The starting design is a 75-residue helical minibinder set against a PEP-CTERM protein-sorting domain-containing protein from Haliscomenobacter, possibly a single domain of it.

Target sequence: MLYHYPFPSKLKWMSHAFQRGYQFLDEGGQYMGKMQFSTFGKKIQSELNGVVVNFKLQGVFIHKVLISDENEEELGNIQLRLFGKSTIYLNSGEVYFWKRKNIFNTRWQIIRDLPNTDDDPISIEYQYLYRFVQESGEIELLEESSQSELITLIGFFLGMYFVRQRRKQG

Starting design: DEEEDEVILYQLRGAIRYLEEVIAELIEEGEEEYKELIEGYRRLLEFLKNNPSREEIKELAEMDIDEAIDYVREQ

In silico complex, binder last:
């Protein structure tokens, strides 16, 4: 976390014109980070506001994603589900859900799992726009967290993972 | 606009595949337990397969899934 450059509550993102990757910008267009899928899409490298997060898809019929830092030390894992919500287990002890908001997957959310409550707060909202084979959108952080960069990258990865899965079958 | 038509068709195809997969998974997990949810998703799936208008697709994109099910029940 960078104390001299506070993490904004709103980001823009877009796909690279000639690469298998995405970049993140603040509202003023300043570079904030990137995410890059490997050639076969099983390893994903990302960075946001100086925080490095890597994802590794496990198995042929993938049900689990490993989350690691720049030194390949485990930060948590994701249990993937097509129906309902996917669960994000962080080694810090925190649990989040990823949930598709509409049937087109043009909006999705990260939701924080709070014990002892029926109303889990929406932590981050994502918007996906597709135009001329160009992908872009916005990210809005609705909660402050010391792990905002990590959680933001996880929600973005899951959104892109599911979008890319639908492309393969179509 | 040809660009908008291509975007709409892409989104429609993706949503249809999603609903088919979710319905199949719900049936395998417990058809009786998820009976009402399966019926809602089937209704939404049938609506999408019957060539909804551009306006209907744009309205559905602004709804969550529960709202979308209610919307198609009123149509």
């Amino acid at each position: 976390m960078l104390y001299h450059y506070p993490f904004p509550s709103k980001l823009k993102w877009m796909s690279h014109a000639f690469q298998r990757g995405y970049q993140f910008l603040d509202e003023g267009g300043q570079y904030m980070g990137k995410m890059q899928f490997s050639t076969f899409g099983k390893k994903i490298q990302s960075e946001l506001n100086g925080v490095v997060v890597n994802f590794k898809l496990q198995g042929v019929f993938i049900h689990k994603v490993l989350i690691s830092d720049e030194n390949e030390e485990e930060l948590g894992n994701i249990q993937l589900r097509l129906f309902g919500k996917s669960t994000i287990y962080l080694n810090s002890g925190e649990v989040y859900f990823w949930k598709r908001k509409n049937i087109f997957n043009t909006r999705w959310q990260i939701i924080r799992d709070l014990p002892n409550t029926d109303d889990d707060p929406i932590s981050i909202e994502y918007q996906y726009l597709y135009r001329f084979v160009q992908e872009s959108g916005e990210i809005e952080l609705l909660e402050e967290s010391s792990q905002s960069e990590l959680i933001t990258l996880i929600g973005f990865f899951l959104g892109m993972y599911f979008v890319r899965q639908r492309r393969k079958q179509g | 606009d040809e660009e908008e038509d291509e975007v709409i068709l892409y989104q429609l195809r993706g949503a249809i595949r999603y609903l088919e997969e979710v319905i199949a998974e719900l049936i395998e997990e417990g058809e009786e337990e998820y009976k009402e949810l399966i019926e809602g998703y089937r209704r939404l799936l049938e609506f999408l397969k019957n060539n909804p208008s551009r306006e209907e697709i744009k309205e559905l994109a602004e709804m969550d899934i529960d709202e979308a099910i209610d919307y198609v029940r009123e149509q």

The binder's first helix runs across several target loops: V7 and Y10 rest on the target's Y130, A15 on I103 and F104, and V22 on L82 and F83. The second and third helices add hydrophobic contacts with I103 and F104. The binder's E3, E21, E29 and E62 pair with the target's R131, R166, R81 and R107, respectively.

All structures here are models, and computation, not measurement, decides whether a substitution strengthens, weakens or maintains binding. Each mutant is built on the best design so far and compared with it. Substitutions always refer to the binder.

## Mutant 1

Q: What does R17K do in the first helix?

A: Predicted affinity is about unchanged, so the starting design stays. Arginine lies against the target's Q169; lysine keeps that contact and also reaches R166. Both are long and positively charged, which may make them interchangeable here.

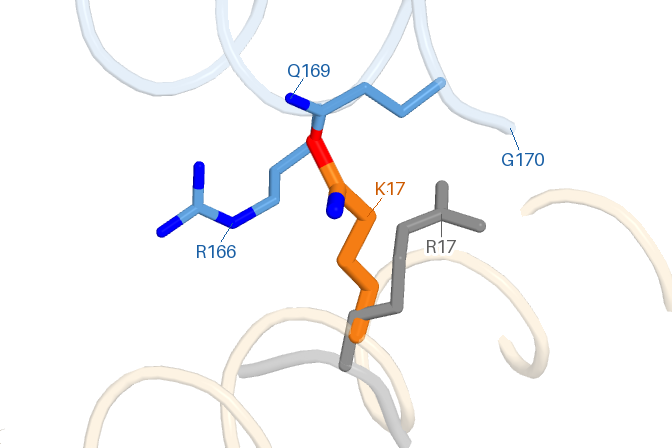
R17K near the target's R166, Q169 and G170, with the old side chain gray, the new one orange and target residues blue. Here and below, any dashes link polar atoms that lie close in one sampled model; only those that persist from model to model count as bonds in the text.

## Mutant 2

Q: What happens when E29D shortens an acidic side chain?

A: It is expected to enhance affinity and is carried forward. Aspartate keeps the salt bridge to the target's R81. The binder's E25 gains a bridge to R81 and a hydrogen bond to the F83 backbone, and its Y41 meets F83, although Y18 stops packing against the target's L82. The shorter acid may let its neighbors settle around this loop.

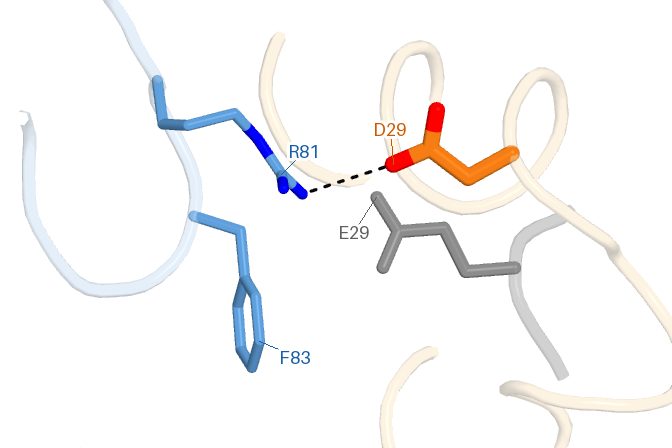
E29D beside the target's R81 and F83.

## Mutant 3

Q: How do E21D and A61D fare together?

A: The pair comes out ahead in the prediction, and both are kept. Position 21 gives up its salt bridge to the target's R166. In the third helix, D61 retains alanine's contacts with the target's N102 and F104, adding side-chain hydrogen bonds to N102 and T106 and a backbone hydrogen bond to R107. This network plausibly explains the gain, but neither substitution is tested alone.

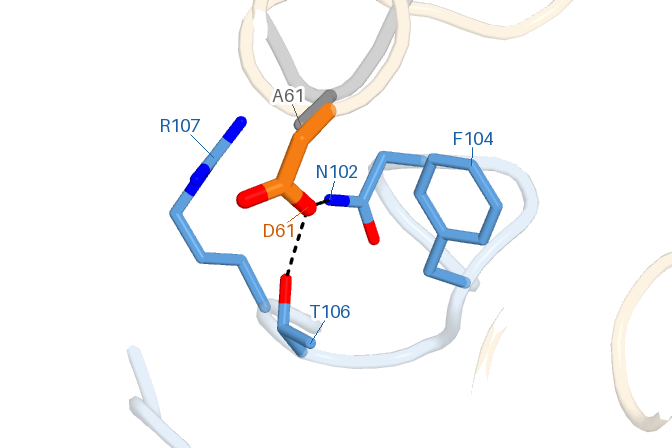
A61D among the target's N102, F104, T106 and R107.

## Mutant 4

Q: What is the effect of A15F, in the middle of the first helix?

A: It is expected to reduce affinity sharply and is discarded. Alanine sits against the target's I103 and F104, whereas the mutant yields no reliable model of the complex. An aromatic ring probably needs more room than this spot offers.

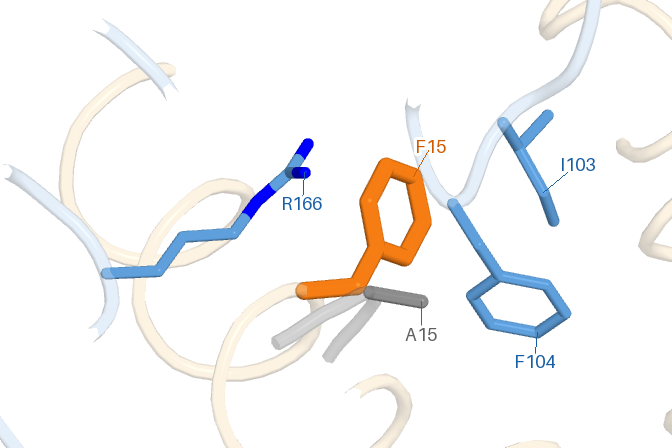
A15F with the target's I103, F104 and R166.

## Mutant 5

Q: What follows from combining V22I with L37E in the second helix?

A: The predicted effect is strongly negative, and neither is kept. The binder's V22 and L37 both contact the target's F83, with V22 also touching L82; the mutant cannot be placed with confidence. Extra bulk at 22 or a charge against the ring at 37 could be responsible.

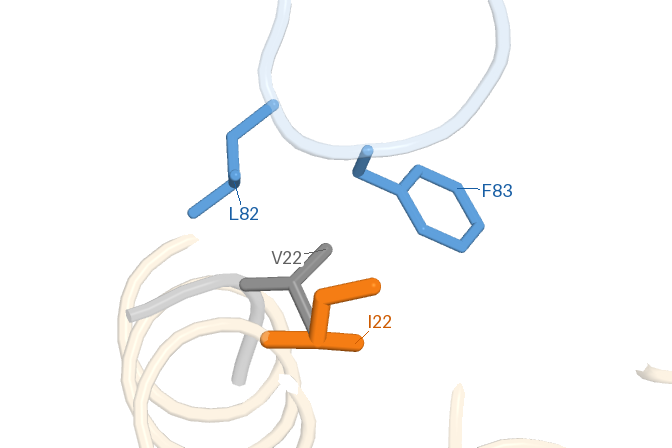
V22I next to the target's L82 and F83.

## Mutant 6

Q: How does M63R, in a binder loop, affect the design?

A: It is expected to hurt, so methionine stays. Either side chain only grazes the target's K101, N102 and R107. The binder's E62 gains a backbone hydrogen bond to R107, but E25 loses contacts with the target's R81 and L82. Positive charge may be unwelcome near K101 and R107, though the local contacts show no clear cause.

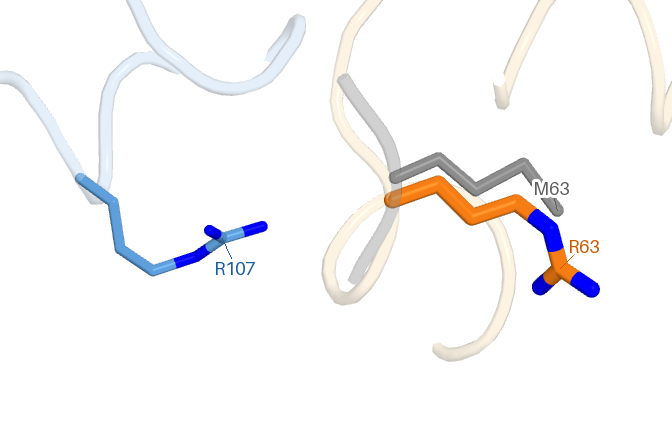
M63R near the target's R107.

## Mutant 7

Q: What if Y18W and D61E enlarge two interface residues?

A: This mutant comes out behind in the prediction and is set aside. Tryptophan keeps tyrosine's hydrogen bond to the target's L82 backbone and contact with R100, adding packing against L82 and I103. Glutamate still bonds to the target's T106 but loses the side-chain bond to N102 and the backbone bond to R107. The binder's E25 also loses contacts. Aspartate's shorter reach may suit this loop, but the two effects cannot be separated.

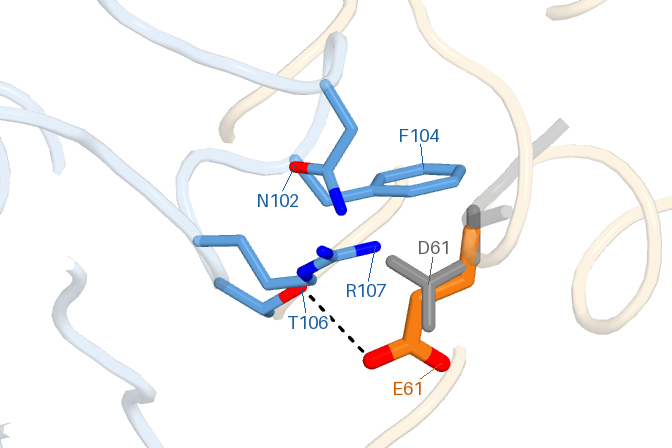
D61E with the target's N102, F104, T106 and R107.

## Mutant 8

Q: What does V22L do on its own?

A: A large drop in affinity is predicted, and valine remains. Valine nestles against the target's L82 and F83; with leucine, no dependable binding arrangement emerges. Both are hydrophobic, so shape is the likely issue: leucine branches farther from the backbone.

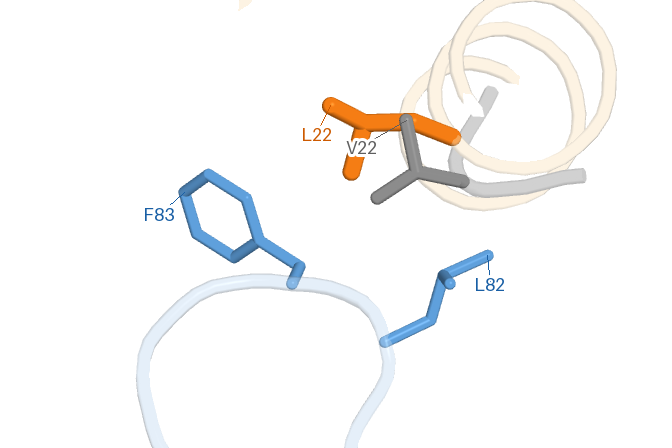
V22L beside the target's L82 and F83.

## Mutant 9

Q: How does A15L compare with the best design so far?

A: It comes out far behind in the prediction and is dropped. As with phenylalanine, alanine's fit against the target's I103 and F104 gives way to an uncertain complex. Together, these mutants suggest that position 15 must stay small.

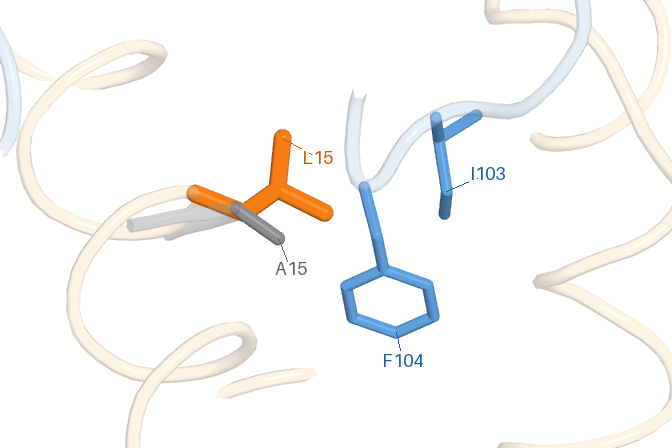
A15L against the target's I103 and F104.

## Mutant 10

Q: What comes of L12P, within the first helix?

A: The predicted effect is negative, so it is not adopted. Both residues merely brush the target's F104, but the binder's Q11 loses contact with F104, and its Y10 with the target's R167. Proline cannot donate a helical backbone hydrogen bond and may distort this stretch.

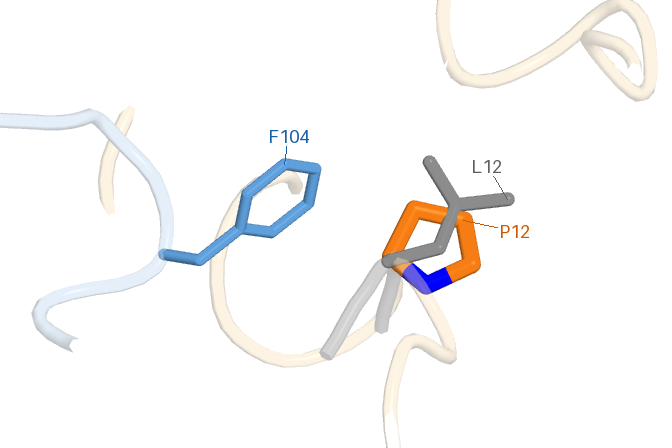
L12P near the target's F104.

## Mutant 11

Q: How does the design respond to D21P with E62D?

A: The pair is expected to hurt considerably, and both are discarded. Where the old residues make only glancing contact, P21 packs against the target's L82 and D62 forms a salt bridge with R107. The binder's Y10 and R17 also find new partners, but Y18 loses its hydrogen bond to the L82 backbone and E25 its packing against the target's R81. A mid-helix proline may outweigh the gains, though it is not tested separately.

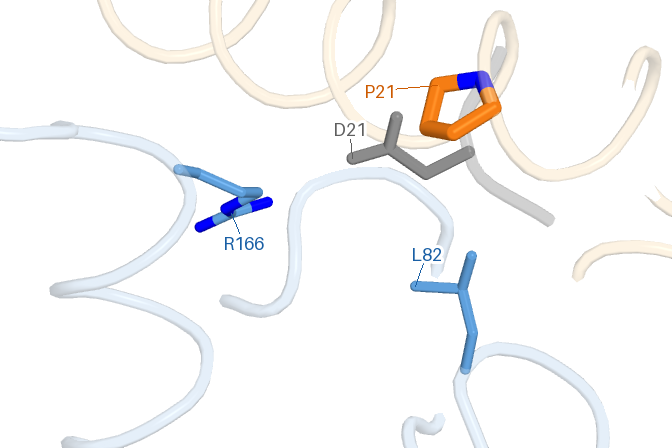
D21P with the target's L82 and R166.

## Mutant 12

Q: What happens with aspartates at adjacent positions, E25D and L26D?

A: Predicted affinity falls steeply, so neither is kept. The binder's E25 bridges to the target's R81 and hydrogen-bonds to the L82 and F83 backbones, while L26 covers F83. The mutant has no convincing docked structure. D25 may be too short for those bonds, and D26 would put a charge against a hydrophobic ring.

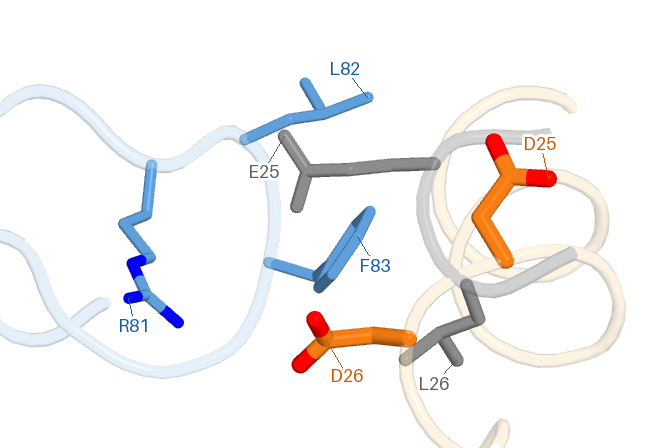
E25D and L26D by the target's R81, L82 and F83.

## Mutant 13

Q: What do Q11M and L12N do together?

A: They are expected to help, and both join the best design so far. Methionine keeps glutamine's contact with the target's F104 and extends to Y130, while position 12 still only skims F104. The binder's E6, V7 and D61 gain packing as Y10 and E25 lose some. A flexible nonpolar chain between aromatic rings is a plausible benefit, although N12 may contribute.

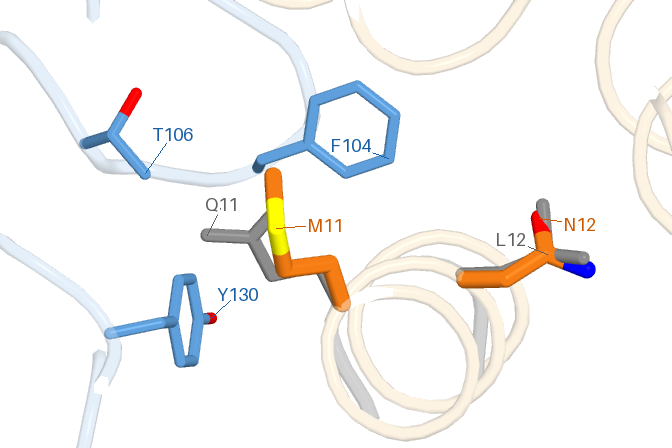
Q11M and L12N near the target's F104, T106 and Y130.

## Mutant 14

Q: What is the outcome of I27E, late in the first helix?

A: It is expected to reduce affinity, and isoleucine stays. Neither residue has a lasting contact with the target, yet the binder's E25 loses its salt bridge to the target's R81 and its contacts with L82. The effect is presumably indirect, perhaps through the binder's own packing.

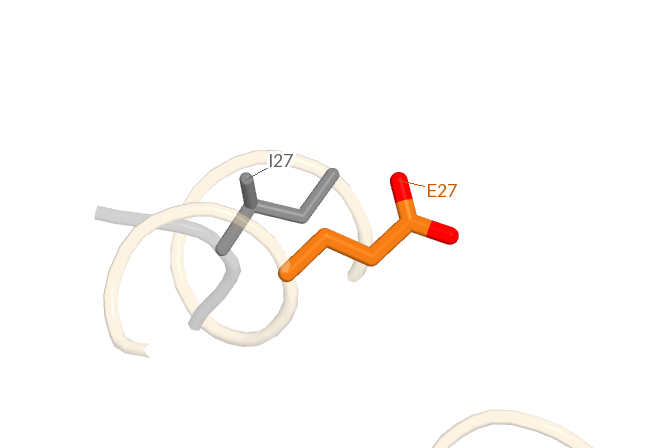
I27E, with no target residue close enough to be drawn.

## Mutant 15

Q: How does V22I fare when paired with I65E in the fourth helix?

A: The prediction is roughly level, so neither is carried forward. I22 contacts the target's L82 and F83 as valine does. E65 keeps the backbone hydrogen bond with the target's K101 and contact with I103 but leaves R100 and N102. Elsewhere, contacts are both gained and lost. Isoleucine, branched like valine, can apparently fit at 22, which makes L37E the likelier cause in mutant 5, though the backgrounds differ.

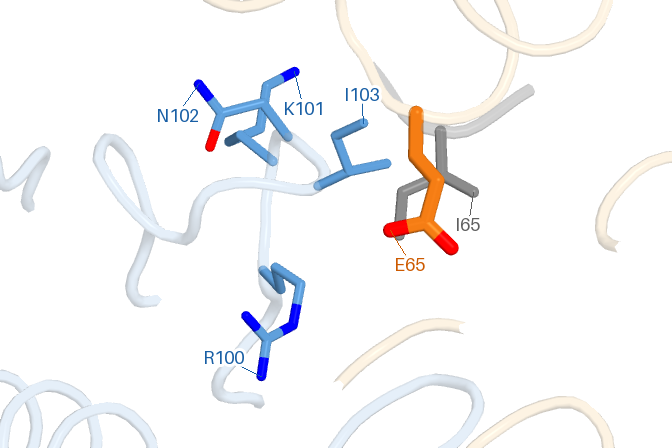
I65E among the target's R100, K101, N102 and I103.

## Mutant 16

Q: What does L37P do in the second helix?

A: The predicted effect is positive, and proline is kept. Like leucine, it rests on the target's F83. The binder's Y34 now joins it there, while V7 loses contact with the target's R131. Proline keeps this contact nonpolar and may reshape the helix enough to bring Y34 in.

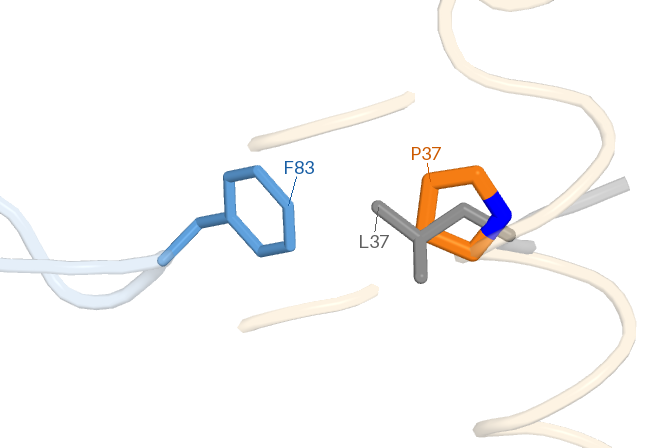
L37P against the target's F83.

## What the predictions favor

The best design overall carries Q11M, L12N, E21D, E29D, L37P and A61D. It comes out far ahead of the start in the prediction, with a confidently modelled interface.

Final design: DEEEDEVILYMNRGAIRYLEDVIAELIEDGEEEYKEPIEGYRRLLEFLKNNPSREEIKELDEMDIDEAIDYVREQ

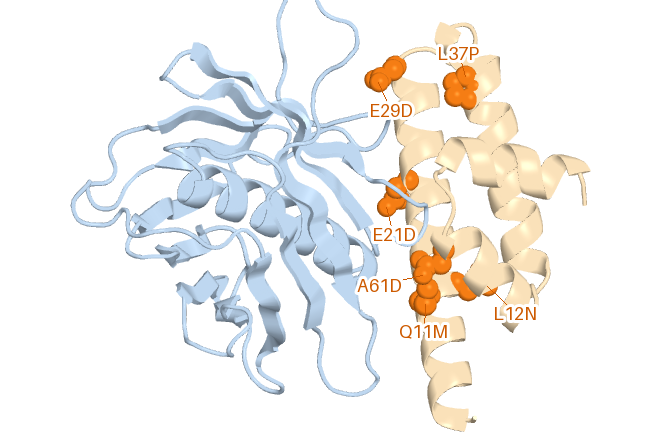
The whole final complex, with the target pale blue, the binder pale orange and side chains that differ from the start as orange spheres.

The predictions favor nonpolar cover for two target patches. The target's F83 is surrounded by the binder's V22, L26, Y34, P37 and Y41. The target's I103 and F104 are covered by the binder's A15, L44, L48, I57 and L60, with M11 spanning F104 and Y130. Shape appears decisive: a small residue at 15, and valine or possibly isoleucine at 22.

Around these patches, the models favor acids of the right length: E25 and D29 for the target's R81 and the adjoining backbone, and D61 for its N102 and T106. The binder's Y18 adds a hydrogen bond to the target's L82 backbone.

The predictions argue against bulk at 15, leucine at 22, arginine at 63 and glutamate at 27. Proline within the first helix and acids facing the target's F83 ring also look unfavorable, though some of that evidence comes from paired substitutions.